Side-chain chemistry at the interface of a helical minibinder

The target, a DUF6933 domain-containing protein from Bacillales: MFIIGATQKVLKELQIAATDDVKVSKSLNEWHLNLFKIGRYQCLILINDLTLYSVVIPGVKKKDLANIGELLTHHLAENLLAEGIDSVLIEKFLEQGNEIVFTKTHNRSVVGVIIEIVKFIQIQYPTGKDIMGVVPVDLNKFNNGLIYSPTNYGNPNKLMKEHIQVAYSQPI

The starting binder, 74 residues long: NDKKERKKRIKEIKKFLKSFKKTYKDVKELIEEVKKMKDIDKEEKKKKIEDLEDNLKKLAKRIKIIEKLLKKVQ

Structure prediction before any mutation:
């Protein structure tokens, strides 16, 4: 089960009700989500609470948001494959995304990292033409190659790969 | 309005450049602290230092990209 934290403003915009009393433990299944605009285009960012691995989806439409679970797991799979993670391990991990629970934001350091990434995208791609010309996998590889103090300057793509391997590589 | 927006964008780029350079310095200091640790398994310590050094190389490349962006916008 994926647990996704978002602000009340974002939850209202997504037309999603938050679940109260969700127990959080900073696990690999916990995420935060935000929305932002560049020009007229709505963009989505999803970030992992444990690894700070992030996925930005430019140009999200209302019909995509109506199926947000499929949108998120599809883009997660694409980006994790591009990181060189074994597809069998990715599939096992993304089974947790078959059930998604949304809750209020509950991690100020993760929210702070989202804000920083969004601002950094906005200075690189200030117009709608700029952001819609980006190959999303390349943008996400660049972002996930940065380092942040909450993970003791761990690299998000390396941390994500390592945690998925530890959790799902066990022999039967 | 365009000149004002460009000036604001340049200010934000400079802020990110400062932040990345500070992170670079902080990670260099962390590497030296890890080298001095004696409670850690030697192989685990070596791997942690190698990972941090690789992250410094990646950050240095990103600092260069930001510096190029700054020159292009100025």
């Amino acid at each position: 089960m994926f647990i996704i934290g978002a602000t009340q403003k974002v939850l209202k915009e997504l037309q999603i009700a938050a679940t109260d009393d969700v127990k959080v433990s900073k696990s690999l299944n916990e995420w935060h989500l935000n929305l932002f605009k560049i020009g007229r285009y709505q963009c989505l960012i999803l970030i992992n609470d444990l690894t700070l691995y992030s996925v930005v989806i430019p140009g999200v439409k209302k019909k995509d948001l109506a199926n947000i679970g499929e949108l998120l797991t599809h883009h997660l799979a694409e980006n994790l494959l591009a990181e060189g993670i074994d597809s069998v391990l990715i599939e096992k991990f993304l089974e947790q995304g078959n059930e998604i629970v949304f809750t209020k934001t509950h991690n100020r350091s993760v929210v702070g990292v989202i804000i920083e990434i969004v601002k950094f995208i906005q200075i690189q791609y200030p117009t709608g033409k700029d952001i819609m010309g980006v190959v999303p996998v390349d943008l996400n590889k660049f972002n996930n190659g940065l380092i942040y103090s909450p993970t003791n300057y761990g690299n998000p793509n390396k941390l994500m790969k390592e945690h998925i391997q530890v959790a799902y590589s066990q022999p039967i | 309005n365009d000149k004002k927006e460009r000036k604001k964008r340049i200010k934000e780029i400079k802020k990110f450049l400062k932040s990345f350079k500070k992170t670079y310095k902080d990670v260099k200091e962390l590497i030296e602290e890890v080298k001095k640790m004696k409670d850690i398994d030697k192989e685990e310590k070596k791997k942690k230092i190698e990972d941090l050094e690789d992250n410094l190389k990646k950050l240095a490349k990103r600092i260069k990209i930001i510096e190029k962006l700054l020159k292009k916008v100025q």

The site comprised a target helix bearing E116, K119, F120, I123 and Q124, and a neighbouring stretch from F142 through L146, I147 and Y153 to K158. The binder laid two helices across it. The first supplied F16 and F20 against target F120, and the second reached F142 and K158. Residues numbered above 100 here always belong to the target, and the rest to the binder.

All structures and binding effects were computed rather than measured, and could be mistaken. Each trial mutated the best design so far, called the parent.

1. For the T23R variant, predicted affinity rose relative to the starting design. On the first helix, threonine had rested against target I147 and Y153. Arginine kept the Y153 contact, formed a salt bridge with E116 and hydrogen-bonded to the I147 backbone. Its long, positively charged side chain probably suited a spot offering both an acid and a backbone acceptor. Binder D26 and N55 also gained hydrogen bonds, to Y153 and N155. This variant became the parent.

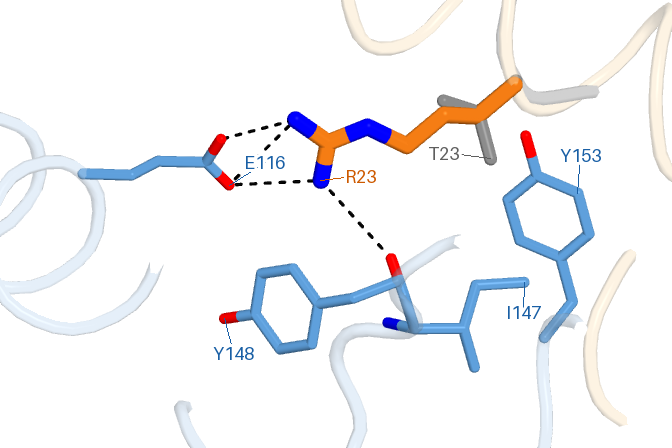
T23R beside target E116, I147, Y148 and Y153, with the old side chain gray, the new one orange and target residues blue. Throughout, dashed lines are the polar contacts of just the one model drawn; a bond that most other predictions lack is treated as absent in the text.

2. Given L30S and K58L, the binder was expected to bind worse than the parent. L30 had grazed target N152 and Y153, whereas serine made no lasting contact. On the second helix, leucine removed a positive charge near target K158 but only brushed G145 and N155. Binder N55 lost its hydrogen bond to N155. Shrinking position 30 may have cost more than the charge removal returned, and the pair was dropped.

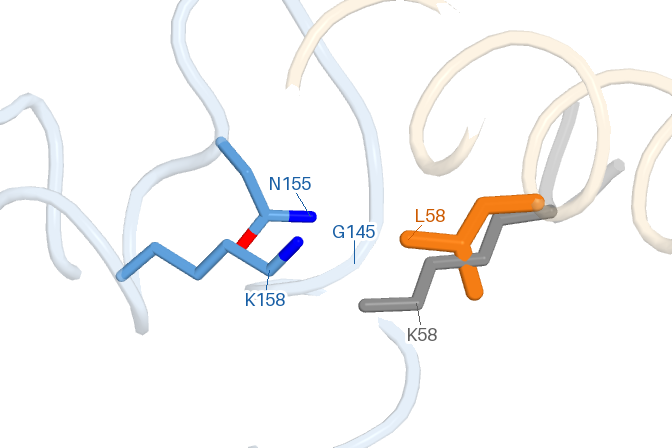
K58L with target G145, N155 and K158.

3. F16R with V27I was, by prediction, a large regression from the parent. F16 had lain against target E116, K119, F120 and I123, and arginine kept only K119 and I123. Isoleucine at 27 lost valine's contact with Y153, as did binder R23 and D26. A charge beside K119 and a disturbed grip on Y153 were both plausible causes.

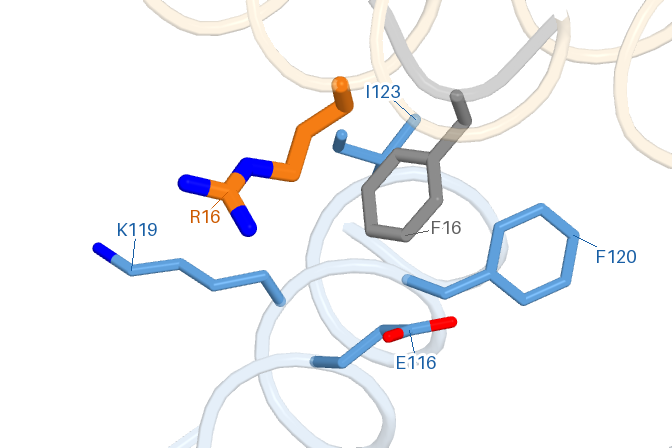
F16R with target E116, K119, F120 and I123.

4. The variant with K58L and I66L was predicted to bind more tightly than the parent. Leucine at 58 again removed the like charge near target K158, while leucine at 66 met F120 as isoleucine had. Less repulsion or a better fit on F120 could explain the gain. Since K58L had also appeared in a losing pair, neither mutation could claim the credit alone. Both were carried forward.

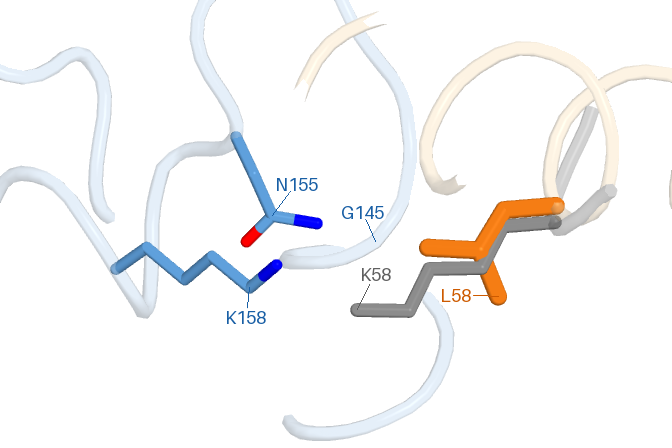
K58L near target G145, N155 and K158.

5. F20L and L59P together sent predicted binding downward. The F20 ring had pressed against target F120 and L146, and leucine held neither. Proline at 59 sat closer to L146 and I147 than leucine had, but it lacks the amide hydrogen that a helix needs and may have strained the second helix. Binder R62 also lost its hydrogen bond to the F142 backbone.

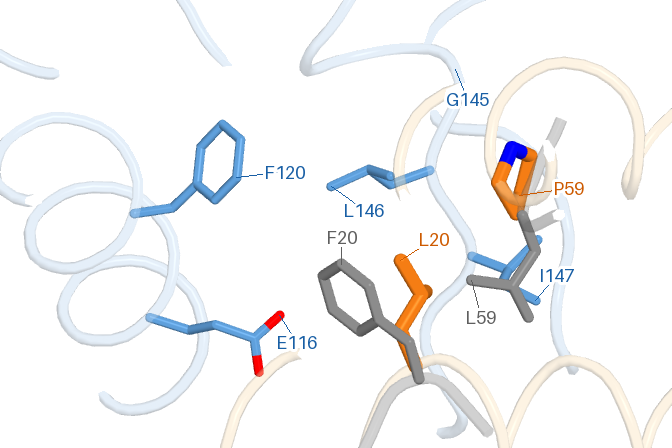
L59P and F20L with target E116, F120, G145, L146 and I147.

6. With K3E and K8E installed, the binder was modelled as about equivalent to the parent. Neither position, both early in the first helix, engaged the target before or after. Reversing charges away from the interface apparently mattered little, and the parent was retained.

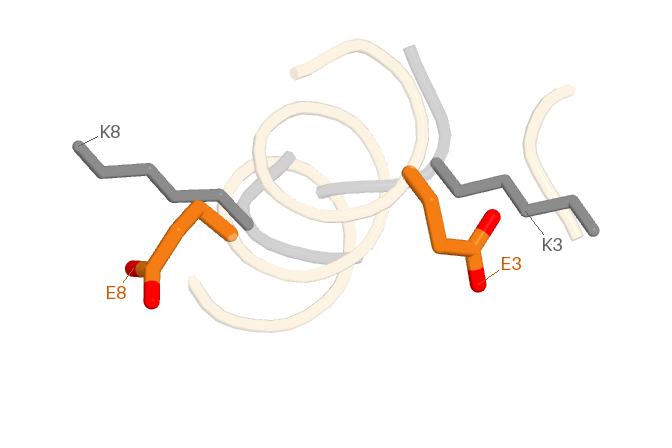
K3E and K8E, with no target residue close enough to draw.

7. For the F20G variant, predicted affinity fell steeply. Glycine gave up the contacts with target F120 and L146, the binder shifted on the target, and R23 and D26 lost interactions with Y153. This single mutation suggested that the ring anchored the pose, although glycine's flexibility could also have weakened the helix.

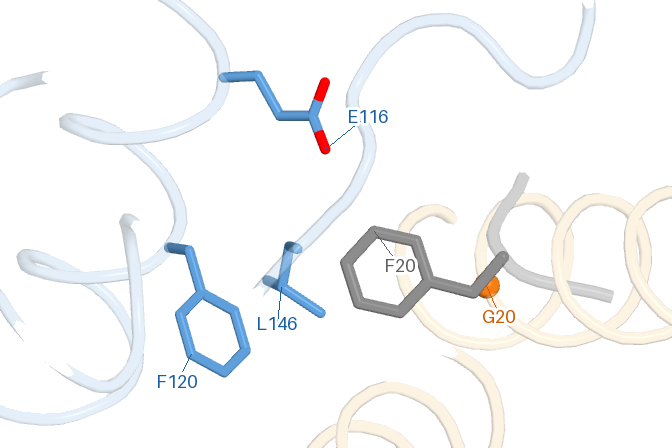
F20G with target E116, F120 and L146.

8. Given R23F, the binder was expected to bind far worse. Phenylalanine still touched target Y153 but could form neither the E116 salt bridge nor the hydrogen bond to the I147 backbone. Arginine's value therefore seemed to lie in its polar end, which bulk could not replace.

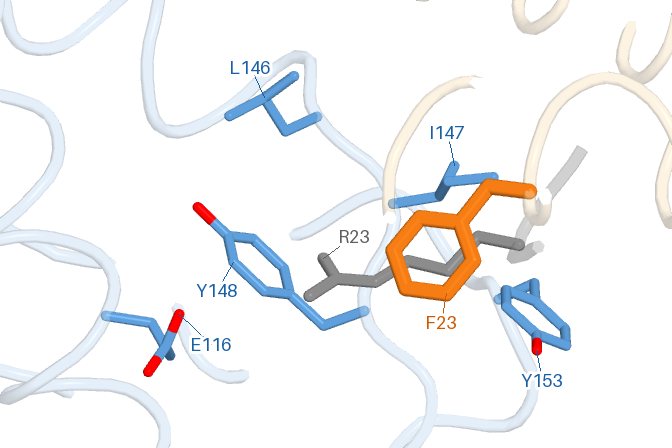
R23F with target E116, L146, I147, Y148 and Y153.

9. I13T with D26S was a predicted regression from the parent. Threonine only skimmed target I123, which isoleucine had contacted firmly. Serine remained against Y153 but lost aspartate's hydrogen bond to it. Each smaller side chain surrendered an interaction, and either might have caused the decline.

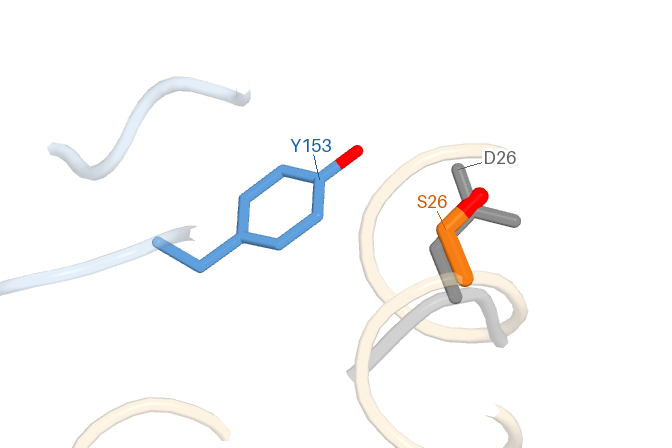
D26S with target Y153.

10. The variant with L58Y and L59Q was predicted to bind much less tightly. Both leucines had touched the target only lightly. Tyrosine now lay against F142, G145 and L146, and glutamine met L146 and hydrogen-bonded to the I147 backbone. On the first helix, however, F16 lost F120, and R9 lost side-chain contact with I123 and P126. Added contacts on one helix may thus have levered the other out of place.

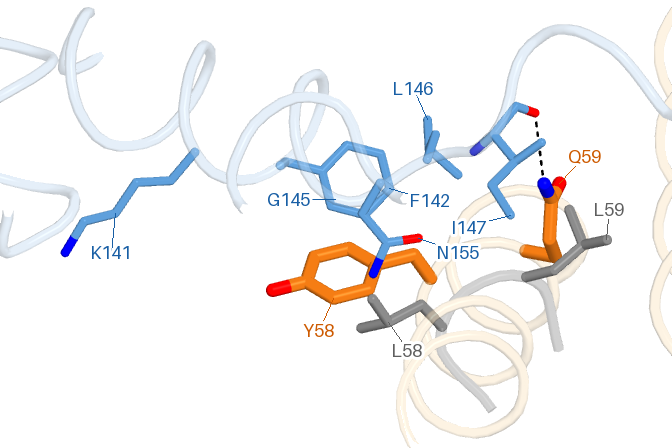
L58Y and L59Q with target K141, F142, G145, L146, I147 and N155.

11. F16N and R23K together drove predicted binding sharply downward. Asparagine retained only target I123 from phenylalanine's partners. Lysine preserved the E116 salt bridge and the I147 backbone hydrogen bond, but not the Y153 contact. Binder D54 also lost its salt bridge with K158. The loss of hydrophobic cover at 16 was a likely contributor, though lysine was never tested alone.

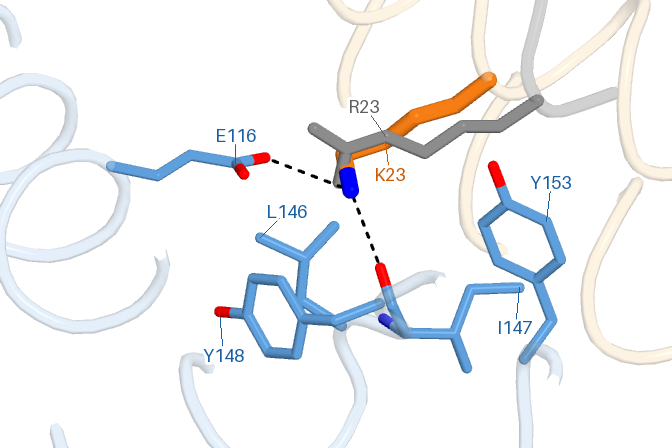
R23K with target E116, L146, I147, Y148 and Y153.

12. With L52M and R62I installed, the binder was modelled as roughly equal to the parent, which stayed in place. Methionine lost leucine's faint contact with target N152 and Y153. Isoleucine remained against F142 without arginine's hydrogen bond to its backbone, suggesting that this bond was dispensable or offset by other changes.

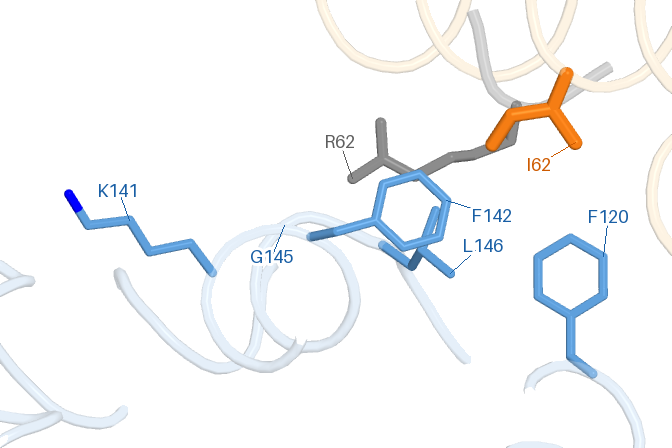
R62I with target F120, K141, F142, G145 and L146.

13. For the variant with E12A and F20Y, predicted affinity fell. Glutamate had been loosely associated with target K119 and I123, while alanine settled against I123. Tyrosine kept the F120 and L146 contacts and added a hydrogen bond to E116. That bond may not have repaid the cost of burying a hydroxyl, or removing the acid near K119 may have hurt.

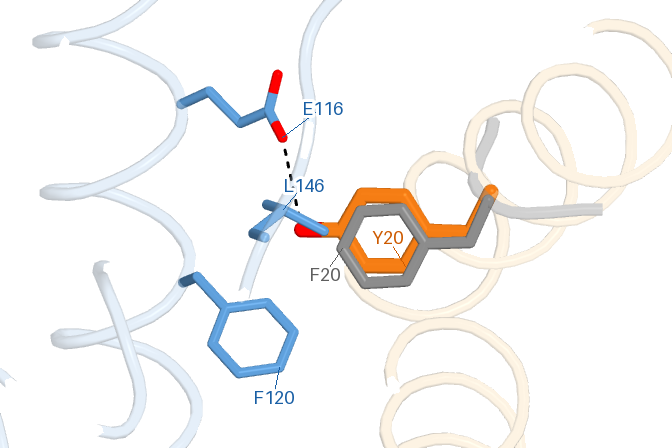
F20Y with target E116, F120 and L146.

14. Given L69H, the binder was expected to bind worse. Near the end of the second helix, histidine made fuller contact with target I123 than leucine had, while binder R9 lost P126. The contacts did not clearly explain the decline, though a polar ring may be a poor partner for isoleucine.

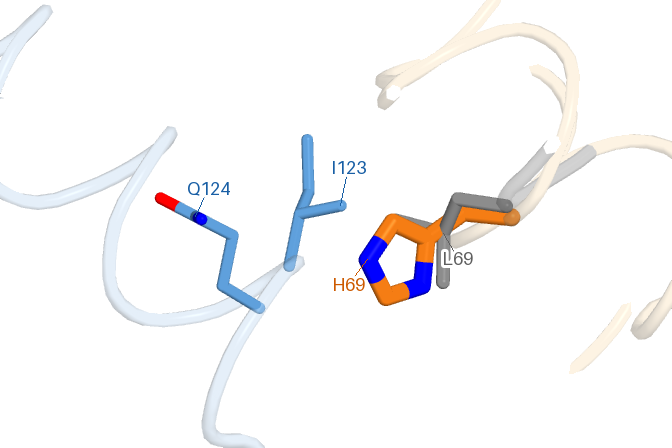
L69H with target I123 and Q124.

15. R23E with L30M was, by prediction, a severe regression. Glutamate lost arginine's interactions apart from a light touch on target I147, and brought a negative charge to the position that had paired with E116. Methionine moved from the edge of N152 and Y153 to P150. The pose shifted and binder D26 lost its hydrogen bond to Y153, plausibly because of the charge reversal.

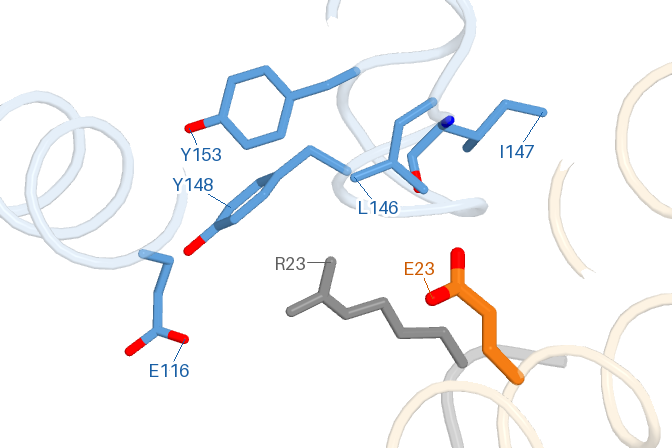
R23E with target E116, L146, I147, Y148 and Y153.

16. The variant with F16L and R62G was predicted to bind more tightly than the parent. Leucine kept phenylalanine's partners, target E116, K119, F120 and I123. Glycine gave up the hydrogen bond to F142 and barely reached that residue or F120. Elsewhere, binder S19 gained a hydrogen bond to E116, R23 reached Y148 and V27 met I147. The smaller side chains may have let the helices seat better, though their contributions were not separated. This became the parent.

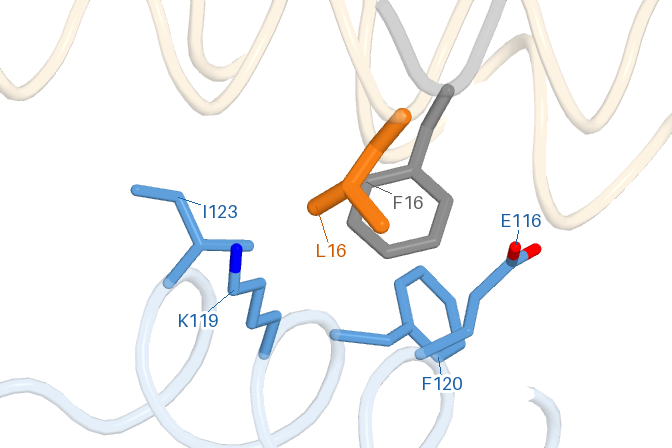
F16L with target E116, K119, F120 and I123.

17. L16R sent predicted binding steeply downward. Arginine formed a salt bridge with target E116 and stayed against K119 and I123, but lost F120, and binder R23 lost Y153. As in trials 3 and 11, a polar residue at 16 failed to hold F120. Here the mutation stood alone, suggesting that a salt bridge could not replace a hydrophobic fit.

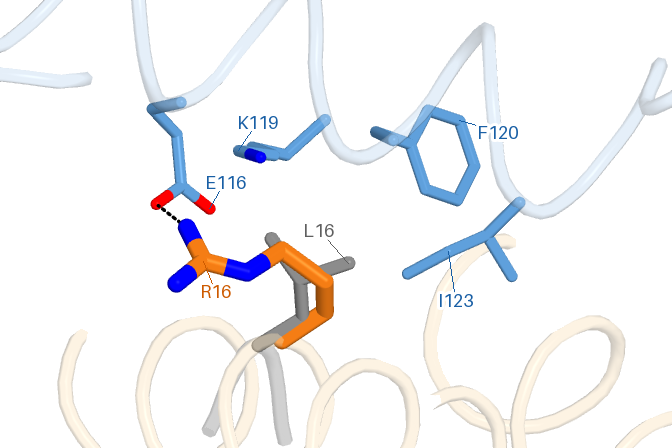
L16R with target E116, K119, F120 and I123.

18. With R23P and G62S installed, the binder was modelled as far inferior to the parent. Serine made firmer contact with target F120 than glycine had. Proline kept Y153 but lost E116, I147 and Y148, and binder V27 lost I147 and Y153. Removing arginine's bonds and distorting the first helix were the likelier causes.

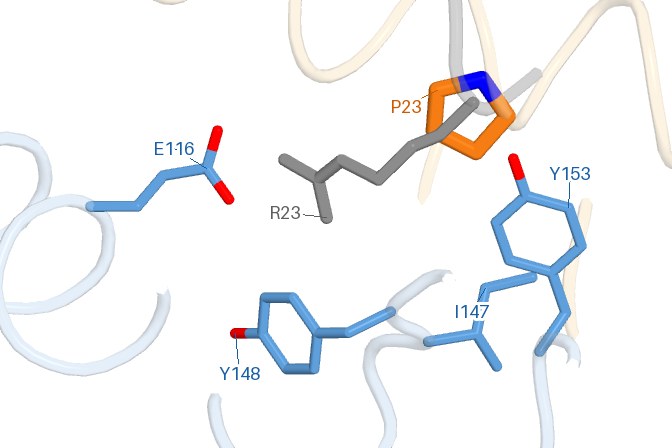
R23P with target E116, I147, Y148 and Y153.

The best design came from trial 16 and carried F16L, T23R, K58L, R62G and I66L. It was predicted to bind far better than the start, with a confidently modelled interface.

Its sequence: NDKKERKKRIKEIKKLLKSFKKRYKDVKELIEEVKKMKDIDKEEKKKKIEDLEDNLKLLAKGIKILEKLLKKVQ

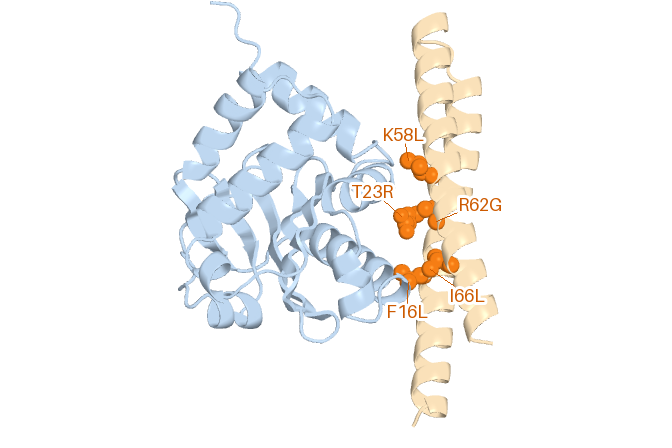
The final complex, with the target pale blue, the binder pale orange and side chains that differ from the start as orange spheres.

The predictions favored a hydrophobic centre against target F120, I123 and L146, supplied by leucine or phenylalanine at binder position 16, phenylalanine at 20 and leucine at 66, with I13 and L69 alongside. Beside it they favored arginine at 23, linking target E116 to the I147 backbone, with D26 and V27 holding Y153. On the second helix, they favored designs with leucine at 58, which removed a positive charge near target K158, and they tolerated glycine at 62. They disfavored polar residues at 16, loss of the ring at 20, every tested replacement for R23, and variants with helical prolines or with larger polar residues at 58 and 59. An added contact was no guarantee of better predicted binding, especially when it came at the expense of F120 or Y153.